# Side-chain changes in a nanobody against a NifU N-terminal domain protein

A loop proline stands out in this target site, beside strands that mix small hydrophobic residues with charged ones. The target is the NIF system FeS cluster assembly NifU N-terminal domain-containing protein, and the binder is a nanobody (VHH).

Target sequence: MTGYEEVILDHWRHPRNKGRLPSPDASAVEANPLCGDVVRIELAIHDGRVHDVRFEGEGCAISLAAASLLTELVQGKSVAEAAAVTDEALLSALGGVVRTRLSCALLPLRALRKALGATPHPRQ

Starting nanobody: QLQLVESGGGLVQAGGSMRLSCAASRNVDFPFLGWHRQAPGKQRELVAKILDGTITYADSVKGRFTISRDNTKNTVYLQMNSLKVEDTAVYYCAAIPNEEVKWYWGQGTQVTVSS

Predicted complex (target, then binder):
């Protein structure tokens, strides 16, 4: 058994779904200038589902690991399921995050929610 | 490789106005453009930003400062009116280009408000 740092280190060192989509259906950026963190989430939505999701960003290991993990949590899920991911669910999946790092850990979820809210009226 | 160059700072009397400019060295989309400031002995703080088209101001400058951009010149502006001594700070331009999700900062321009 390893602590929450192993999950964070794994996703920071081996990010999943990093990069750009060629033609995303939605895209959003969130930034925290105090920490120097920034994350972009891009979504491809097919048949009301997150067909593909990518992130890019810069910042602390926690924010980048959270972005990587979040993309895995929402890949293949319906838009409704992706929108229902809670702060607590992401923080728990990271193995818990100390209070002073919550804004770093939750930055990608803010970007995801913004991208989901900006999704154009998709045709099914 | 992106460079941000601030201009327009200097000395101004309280109650006066000043306009800061920040020119970007590349013609790209910027999901984030903003101004921050750092007063002596204080932490850097956000003054104004444009993030994905949404403008946000710090409470201390609302109604006095206006951020705007000229897309044709790759330039962001900060119009500062009704200046107060507490607005004295080094003002930094910040940007995040769409091609590279990464913070870029200018070198800063000093604004000094005298009473």
């Amino acid at each position: 058994m390893t602590g929450y740092e192993e999950v964070i280190l794994d996703h920071w060192r081996h990010p999943r779904n990093k990069g750009r989509l060629p033609s995303p259906d939605a895209s959003a950026v969130e930034a925290n200038p105090l920490c120097g963190d920034v994350v972009r989430i891009e979504l491809a939505i097919h048949d009301g589902r997150v067909h593909d999701v990518r992130f890019e960003g810069e910042g602390c290991a926690i924010s980048l690991a959270a972005a990587s993990l979040l993309t895995e949590l929402v890949q293949g899920k319906s838009v409704a399921e992706a929108a229902a991911v809670t702060d607590e669910a992401l923080l728990s999946a990271l193995g818990g995050v100390v209070r002073t790092r919550l804004s770093c850990a939750l930055l990608p979820l803010r970007a995801l929610r913004k991208a989901l809210g900006a999704t154009p009226h998709p045709r099914q | 490789q992106l460079q941000l160059v601030e201009s327009g700072g200097g000395l101004v009397q309280a109650g006066g106005s000043m306009r800061l400019s920040c020119a970007a060295s590349r013609n790209v989309d910027f999901p984030f453009l903003g101004w921050h400031r750092q007063a002596p002995g204080k932490q850097r703080e956000l003054v104004a930003k444009i993030l994905d088209g949404t403008i946000t101001y710090a409470d201390s400058v609302k109604g006095r400062f206006t951020i705007s951009r000229d897309n044709t010149k790759n330039t962001v502006y900060l119009q500062m009116n009704s200046l107060k001594v507490e607005d004295t700070a080094v003002y930094y331009c910040a940007a995040i280009p769409n091609e590279e999700v990464k913070w870029y900062w200018g070198q800063g321009t000093q604004v000094t408000v005298s009473s």

All structures and effects on binding described here come from computation rather than experiment. Numbering runs sequentially along each chain and follows no antibody scheme. Every change is in the nanobody, and each variant is compared with the parent sequence, the best design up to that point.

## D52E

What does a longer acidic side chain do at CDR2 position 52?

Predicted affinity rises, and D52E enters the parent sequence. Like aspartate, glutamate hydrogen-bonds to the backbone of target V29 and forms a salt bridge with target K114. It also packs against target A28 and V29, probably helped by its extra methylene.

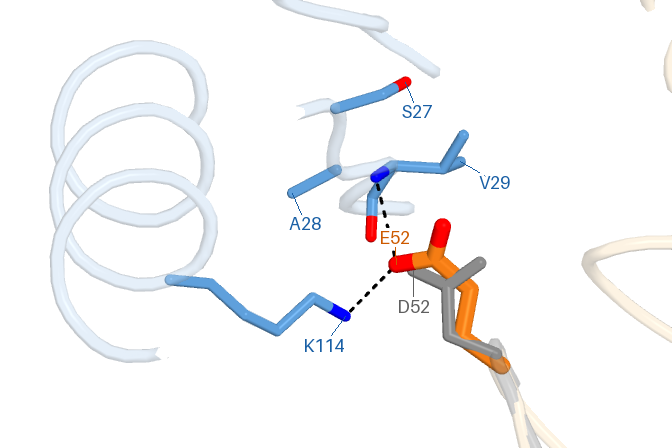
D52E, with the old side chain in gray, the new one in orange, and target S27, A28, V29 and K114 in blue. Throughout, dashed lines are the polar contacts of just the one model drawn; the text goes by what most predictions agree on, which may be fewer bonds.

## F32V

How does valine compare with phenylalanine at CDR1 position 32?

The variant is predicted to bind far more weakly. F32 only grazes target A31, and the variant cannot be placed reliably, so contacts leave the loss unexplained. The ring may support the shape of CDR1.

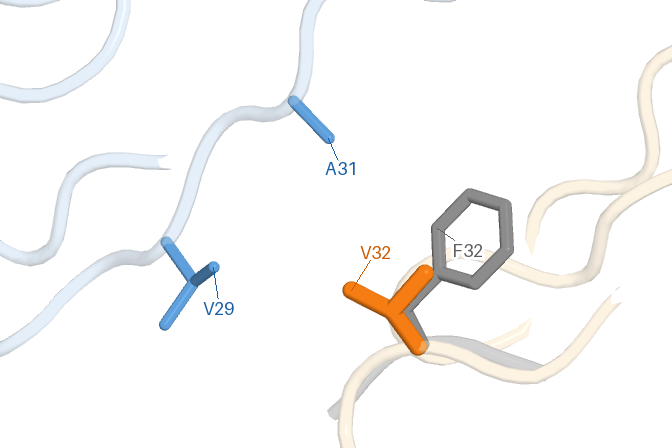
F32V beside target V29 and A31.

## K102R

What happens when arginine replaces this CDR3 lysine?

Predicted affinity is essentially unchanged, so K102 stays. Both residues rest against target E58, and arginine adds a salt bridge to it. The cost of pulling the charges away from water may offset that attraction.

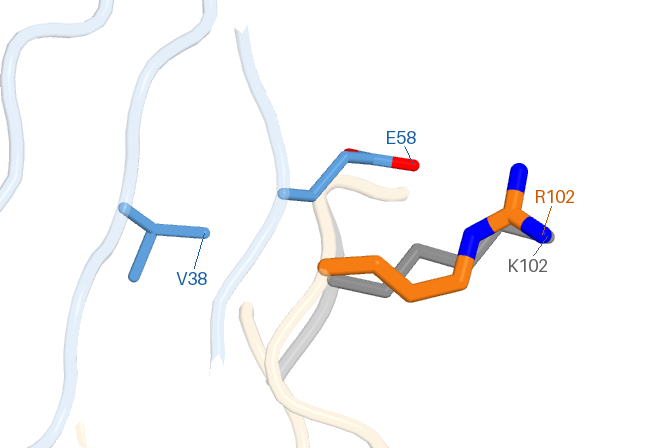
K102R with target V38 and E58.

## L51F

Does CDR2 position 51 suit an aromatic ring?

Predicted affinity falls sharply. Leucine packs against target V29, whereas the variant has no dependable modelled placement. A rigid ring may be too bulky here.

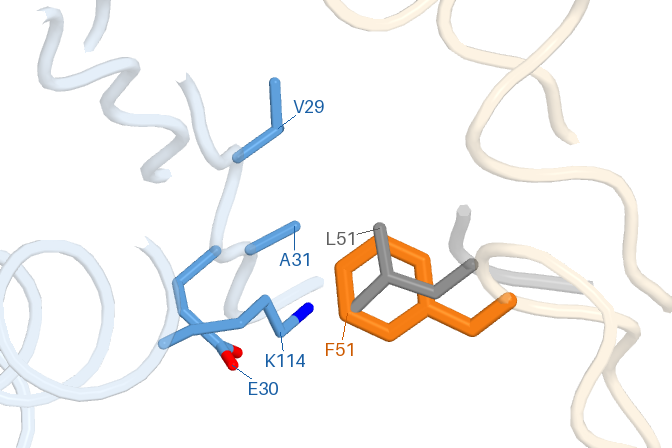
L51F near target V29, E30, A31 and K114.

## E52Y

What if tyrosine takes the place of the CDR2 glutamate?

The change is predicted to destabilize the complex greatly. The new contacts are uncertain, but neutral tyrosine cannot reproduce glutamate's salt bridge with target K114, a plausible source of the loss.

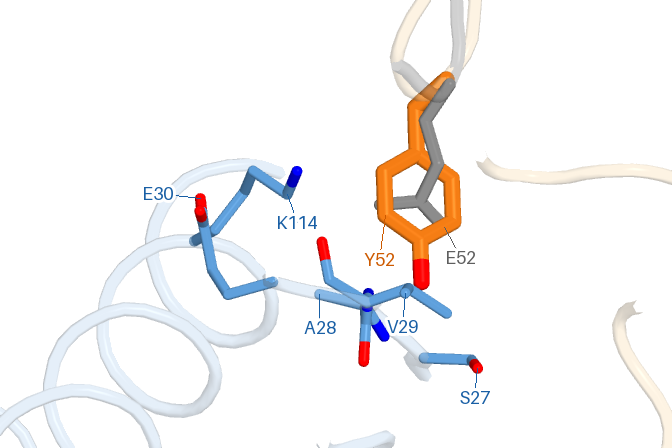
E52Y, laid onto the parent's pose, with target A28, V29 and K114.

## I96L

Does the branching of this CDR3 side chain matter?

With leucine, the nanobody is predicted to bind much more weakly. Isoleucine lies against target V38, while the variant's arrangement is unclear. Since the two residues are isomers, shape probably matters more than size or hydrophobicity.

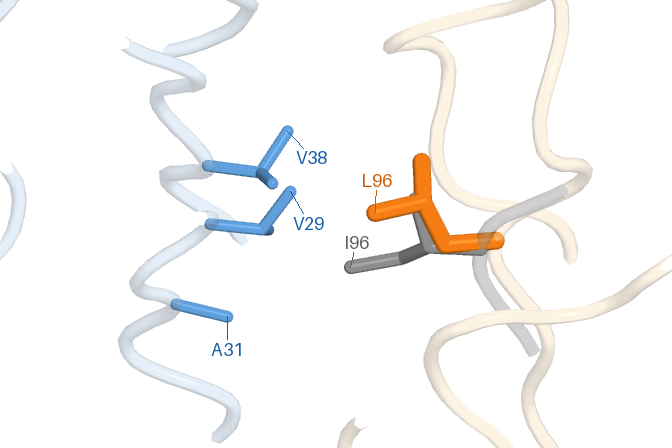
I96L beside target V29, A31 and V38.

## W103H

Can histidine stand in for the CDR3 tryptophan?

Predicted affinity falls steeply, and no trustworthy complex emerges. W103 packs against target A31, P33, G36, D37 and V38, hydrogen-bonds to the backbone of G36 and D37, and bonds through its own backbone to target E58. Histidine is probably too small to span this patch.

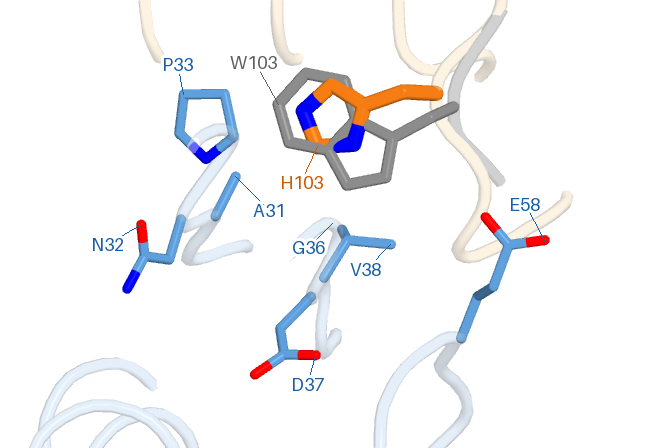
W103H, laid onto the parent's pose, with target P33, G36, D37 and V38.

## W103Y

How does tyrosine fare at the same position?

It too is predicted to destabilize the complex severely, leaving the binding geometry in doubt. Its single ring apparently cannot match tryptophan's combination of a broad surface against target P33 and a hydrogen-bond donor near the target backbone.

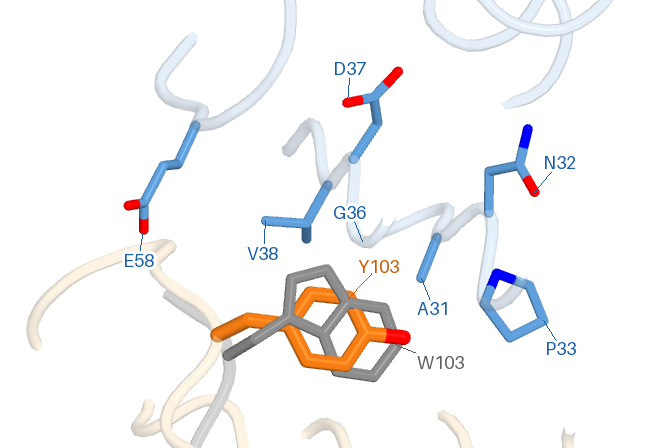
W103Y among target A31, P33, G36, D37 and V38.

## E52I

What does a branched hydrophobic residue do at position 52?

This variant is predicted to bind far more weakly, with no reliable placement. Isoleucine could in principle pack against target A28 and V29 as glutamate does, but it offers no charge to target K114.

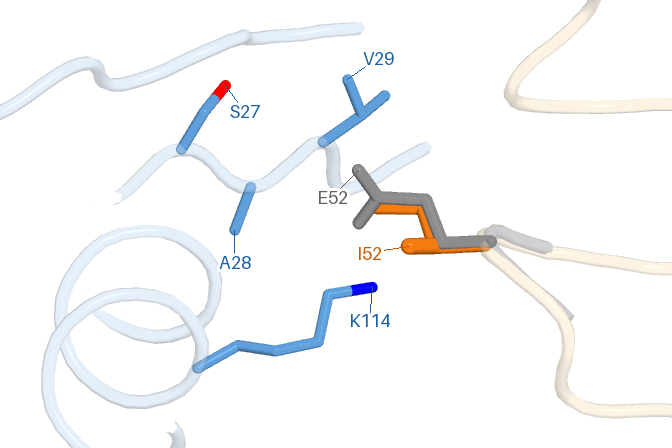
E52I, overlaid on the parent's pose, with target A28, V29 and K114.

## L51Y

How does position 51 respond to tyrosine?

Predicted affinity falls a long way, and the new contacts cannot be trusted. As with phenylalanine, the ring may fit poorly where leucine meets target V29.

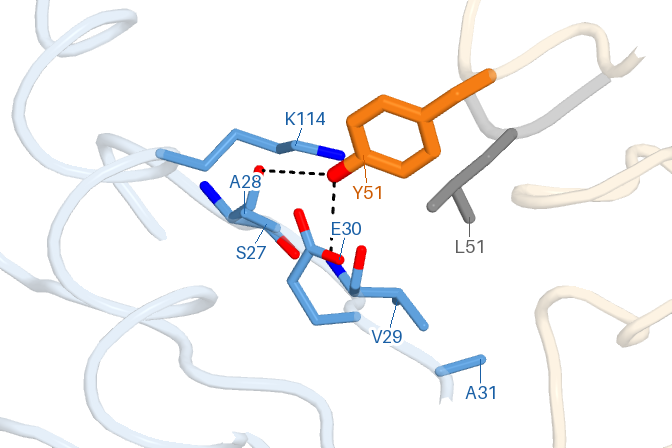
L51Y near target V29, E30, A31 and K114.

## E52L

Does leucine behave differently from isoleucine at position 52?

It is likewise predicted to destabilize the complex greatly, and its position is unresolved. Moving the branch does not help, which suggests that the problem is losing glutamate's carboxylate, the partner of target K114.

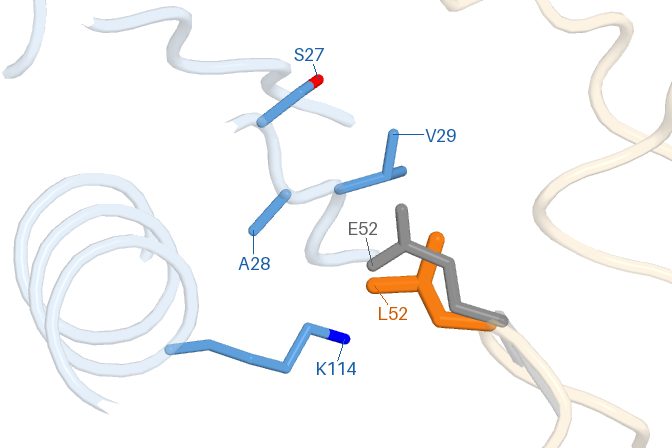
E52L, overlaid on the parent's pose, with target A28, V29 and K114.

## V101H

What follows from placing histidine at CDR3 position 101?

The nanobody is predicted to bind much more weakly. Valine nestles against target V38, R40, E56 and G57. The variant gives no dependable structure, but a flat, polar ring may suit this spot less than an aliphatic group does.

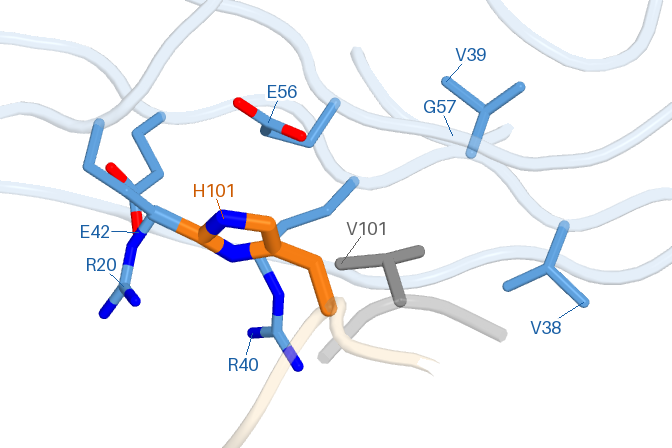
V101H with target V38, R40, E56 and G57.

## L51T

How does a smaller, polar residue perform at position 51?

Predicted affinity falls heavily, and the variant's placement is uncertain. Threonine may be too short or too polar to replace leucine against target V29. Together with the aromatic variants, this suggests a narrow preference for leucine's size and shape.

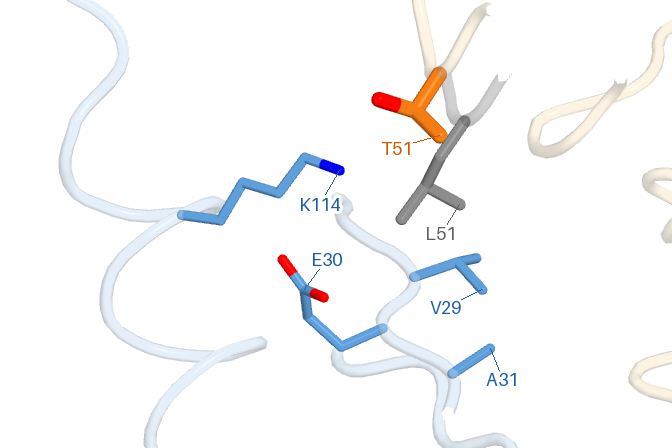
L51T beside target V29, E30, A31 and K114.

## F32Y

What does adding a hydroxyl to the ring at position 32 do?

The change is predicted to stabilize the complex, and F32Y joins D52E in the parent sequence. Where phenylalanine only brushes target A31, tyrosine packs against it. Keeping the ring, which valine lacks, while making fuller contact may explain the gain.

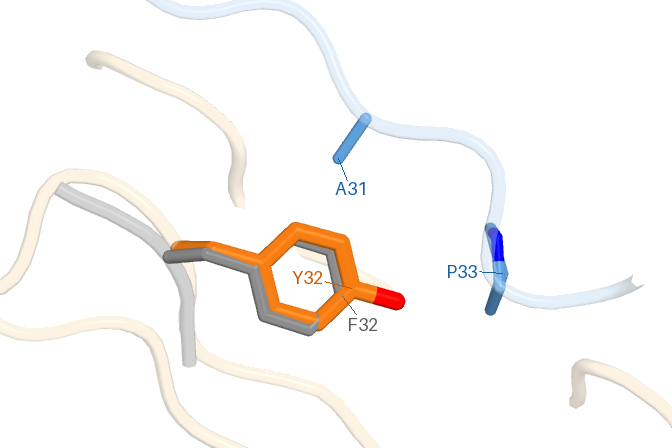
F32Y with target A31 and P33.

## V101L

What happens with a longer aliphatic side chain at position 101?

The variant is predicted to bind more tightly, so V101L is carried forward. Leucine touches the same target residues as valine: V38, R40, E56 and G57. Nearby, binder W103 gains packing against target N32 and loses it against V38. Leucine may fill the space better, without histidine's polarity, though the contacts do not settle this.

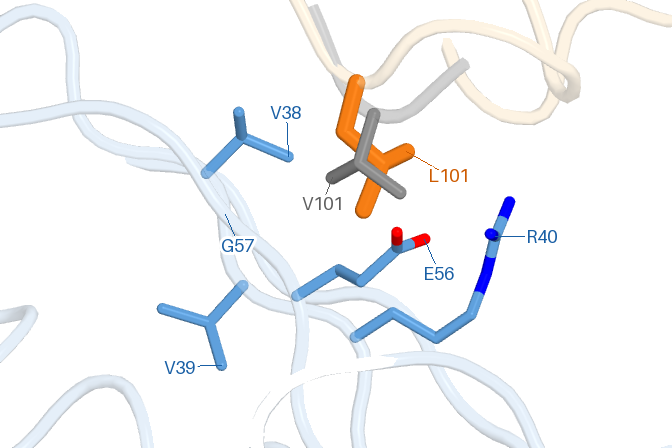
V101L among target V38, R40, E56 and G57.

## E52R

What is the effect of reversing the charge at position 52?

Predicted affinity falls drastically, and no credible arrangement is found. Arginine would put a positive charge near target K114, where glutamate forms a salt bridge, so repulsion may compound the lost attraction.

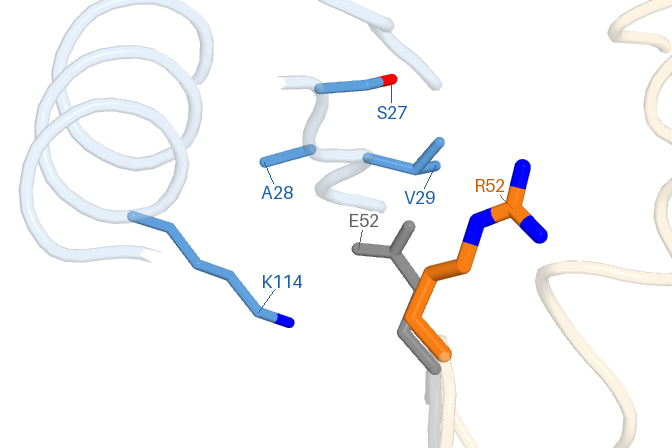
E52R near target S27, A28, V29 and K114.

## N98W

How does tryptophan compare with asparagine at CDR3 position 98?

The variant is predicted to bind more weakly, and N98 stays. Tryptophan keeps this position's backbone hydrogen bond to target R40 and adds packing against target S27, V29 and R40, while binder E99 gains a salt bridge with target R20. However, asparagine's side-chain hydrogen bond to R40 disappears, and it may be worth more than the added contacts.

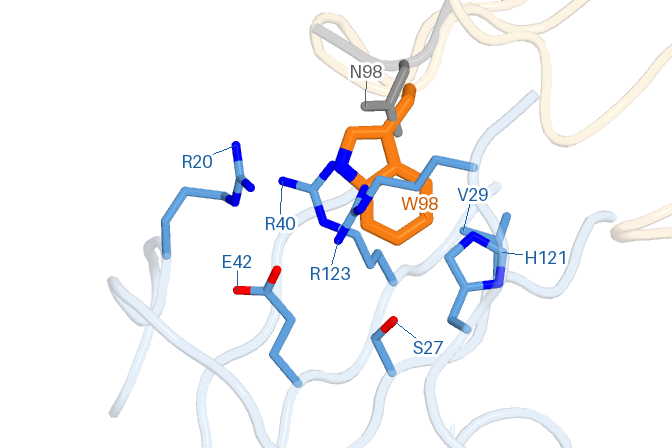
N98W with target R20, S27, V29 and R40.

## P31L

What if leucine replaces the CDR1 proline?

This is predicted to destabilize the complex substantially. Both residues pack against target V29, but binder L101 loses its contact with target G57. That seems too little to explain the effect; proline's rigid ring may help hold CDR1 in shape.

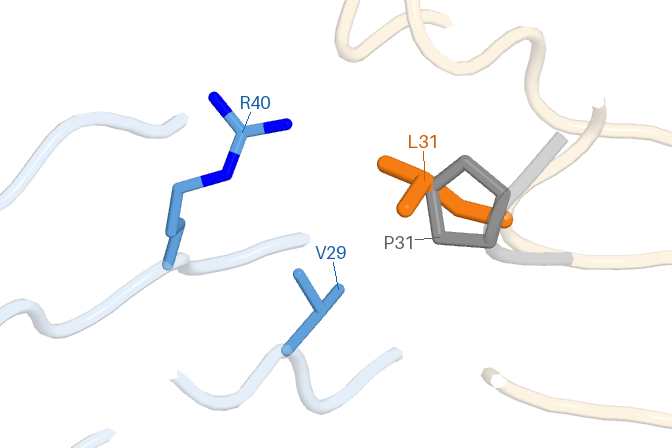
P31L beside target V29 and R40.

## D52E/F32Y/V101L

Which design comes out best overall?

It is D52E/F32Y/V101L, which is predicted to bind far more tightly than the starting nanobody, through a confidently modelled interface.

Final nanobody: QLQLVESGGGLVQAGGSMRLSCAASRNVDFPYLGWHRQAPGKQRELVAKILEGTITYADSVKGRFTISRDNTKNTVYLQMNSLKVEDTAVYYCAAIPNEELKWYWGQGTQVTVSS

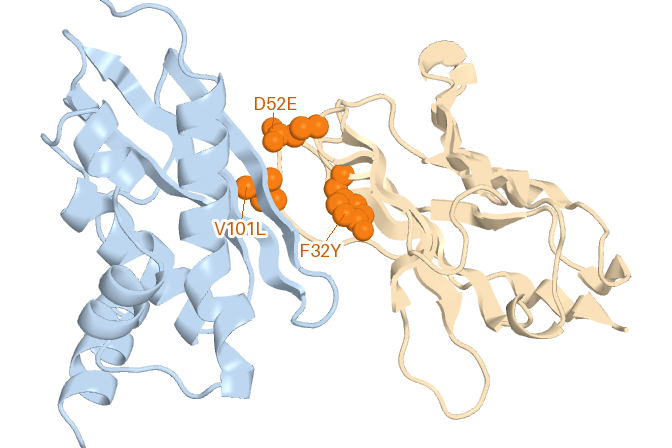
The whole final complex, with the target in pale blue, the binder in pale orange and the D52E/F32Y/V101L side chains as orange spheres.

What does this target want from a binder?

Around target V29 and A31, the predictions favor proline at binder position 31, an aromatic ring at 32, preferably tyrosine, and leucine at 51. At 52 they favor an acid to pair with target K114, with glutamate ahead of aspartate.

In CDR3, they favor I96 and L101 against target V38, N98 hydrogen-bonded to target R40, and either lysine or arginine at 102 beside target E58. Position 103 does best with tryptophan against the loop carrying target P33, a residue also contacted by the binder's framework H36 and W105.

The predictions argue against neutral or positive residues at 52, aromatic rings or threonine at 51, valine at 32, histidine at 101 and smaller rings at 103. They also disfavor leucine at 31 or 96 and tryptophan at 98. Matching shape and charge appears to count for more here than simply adding contacts.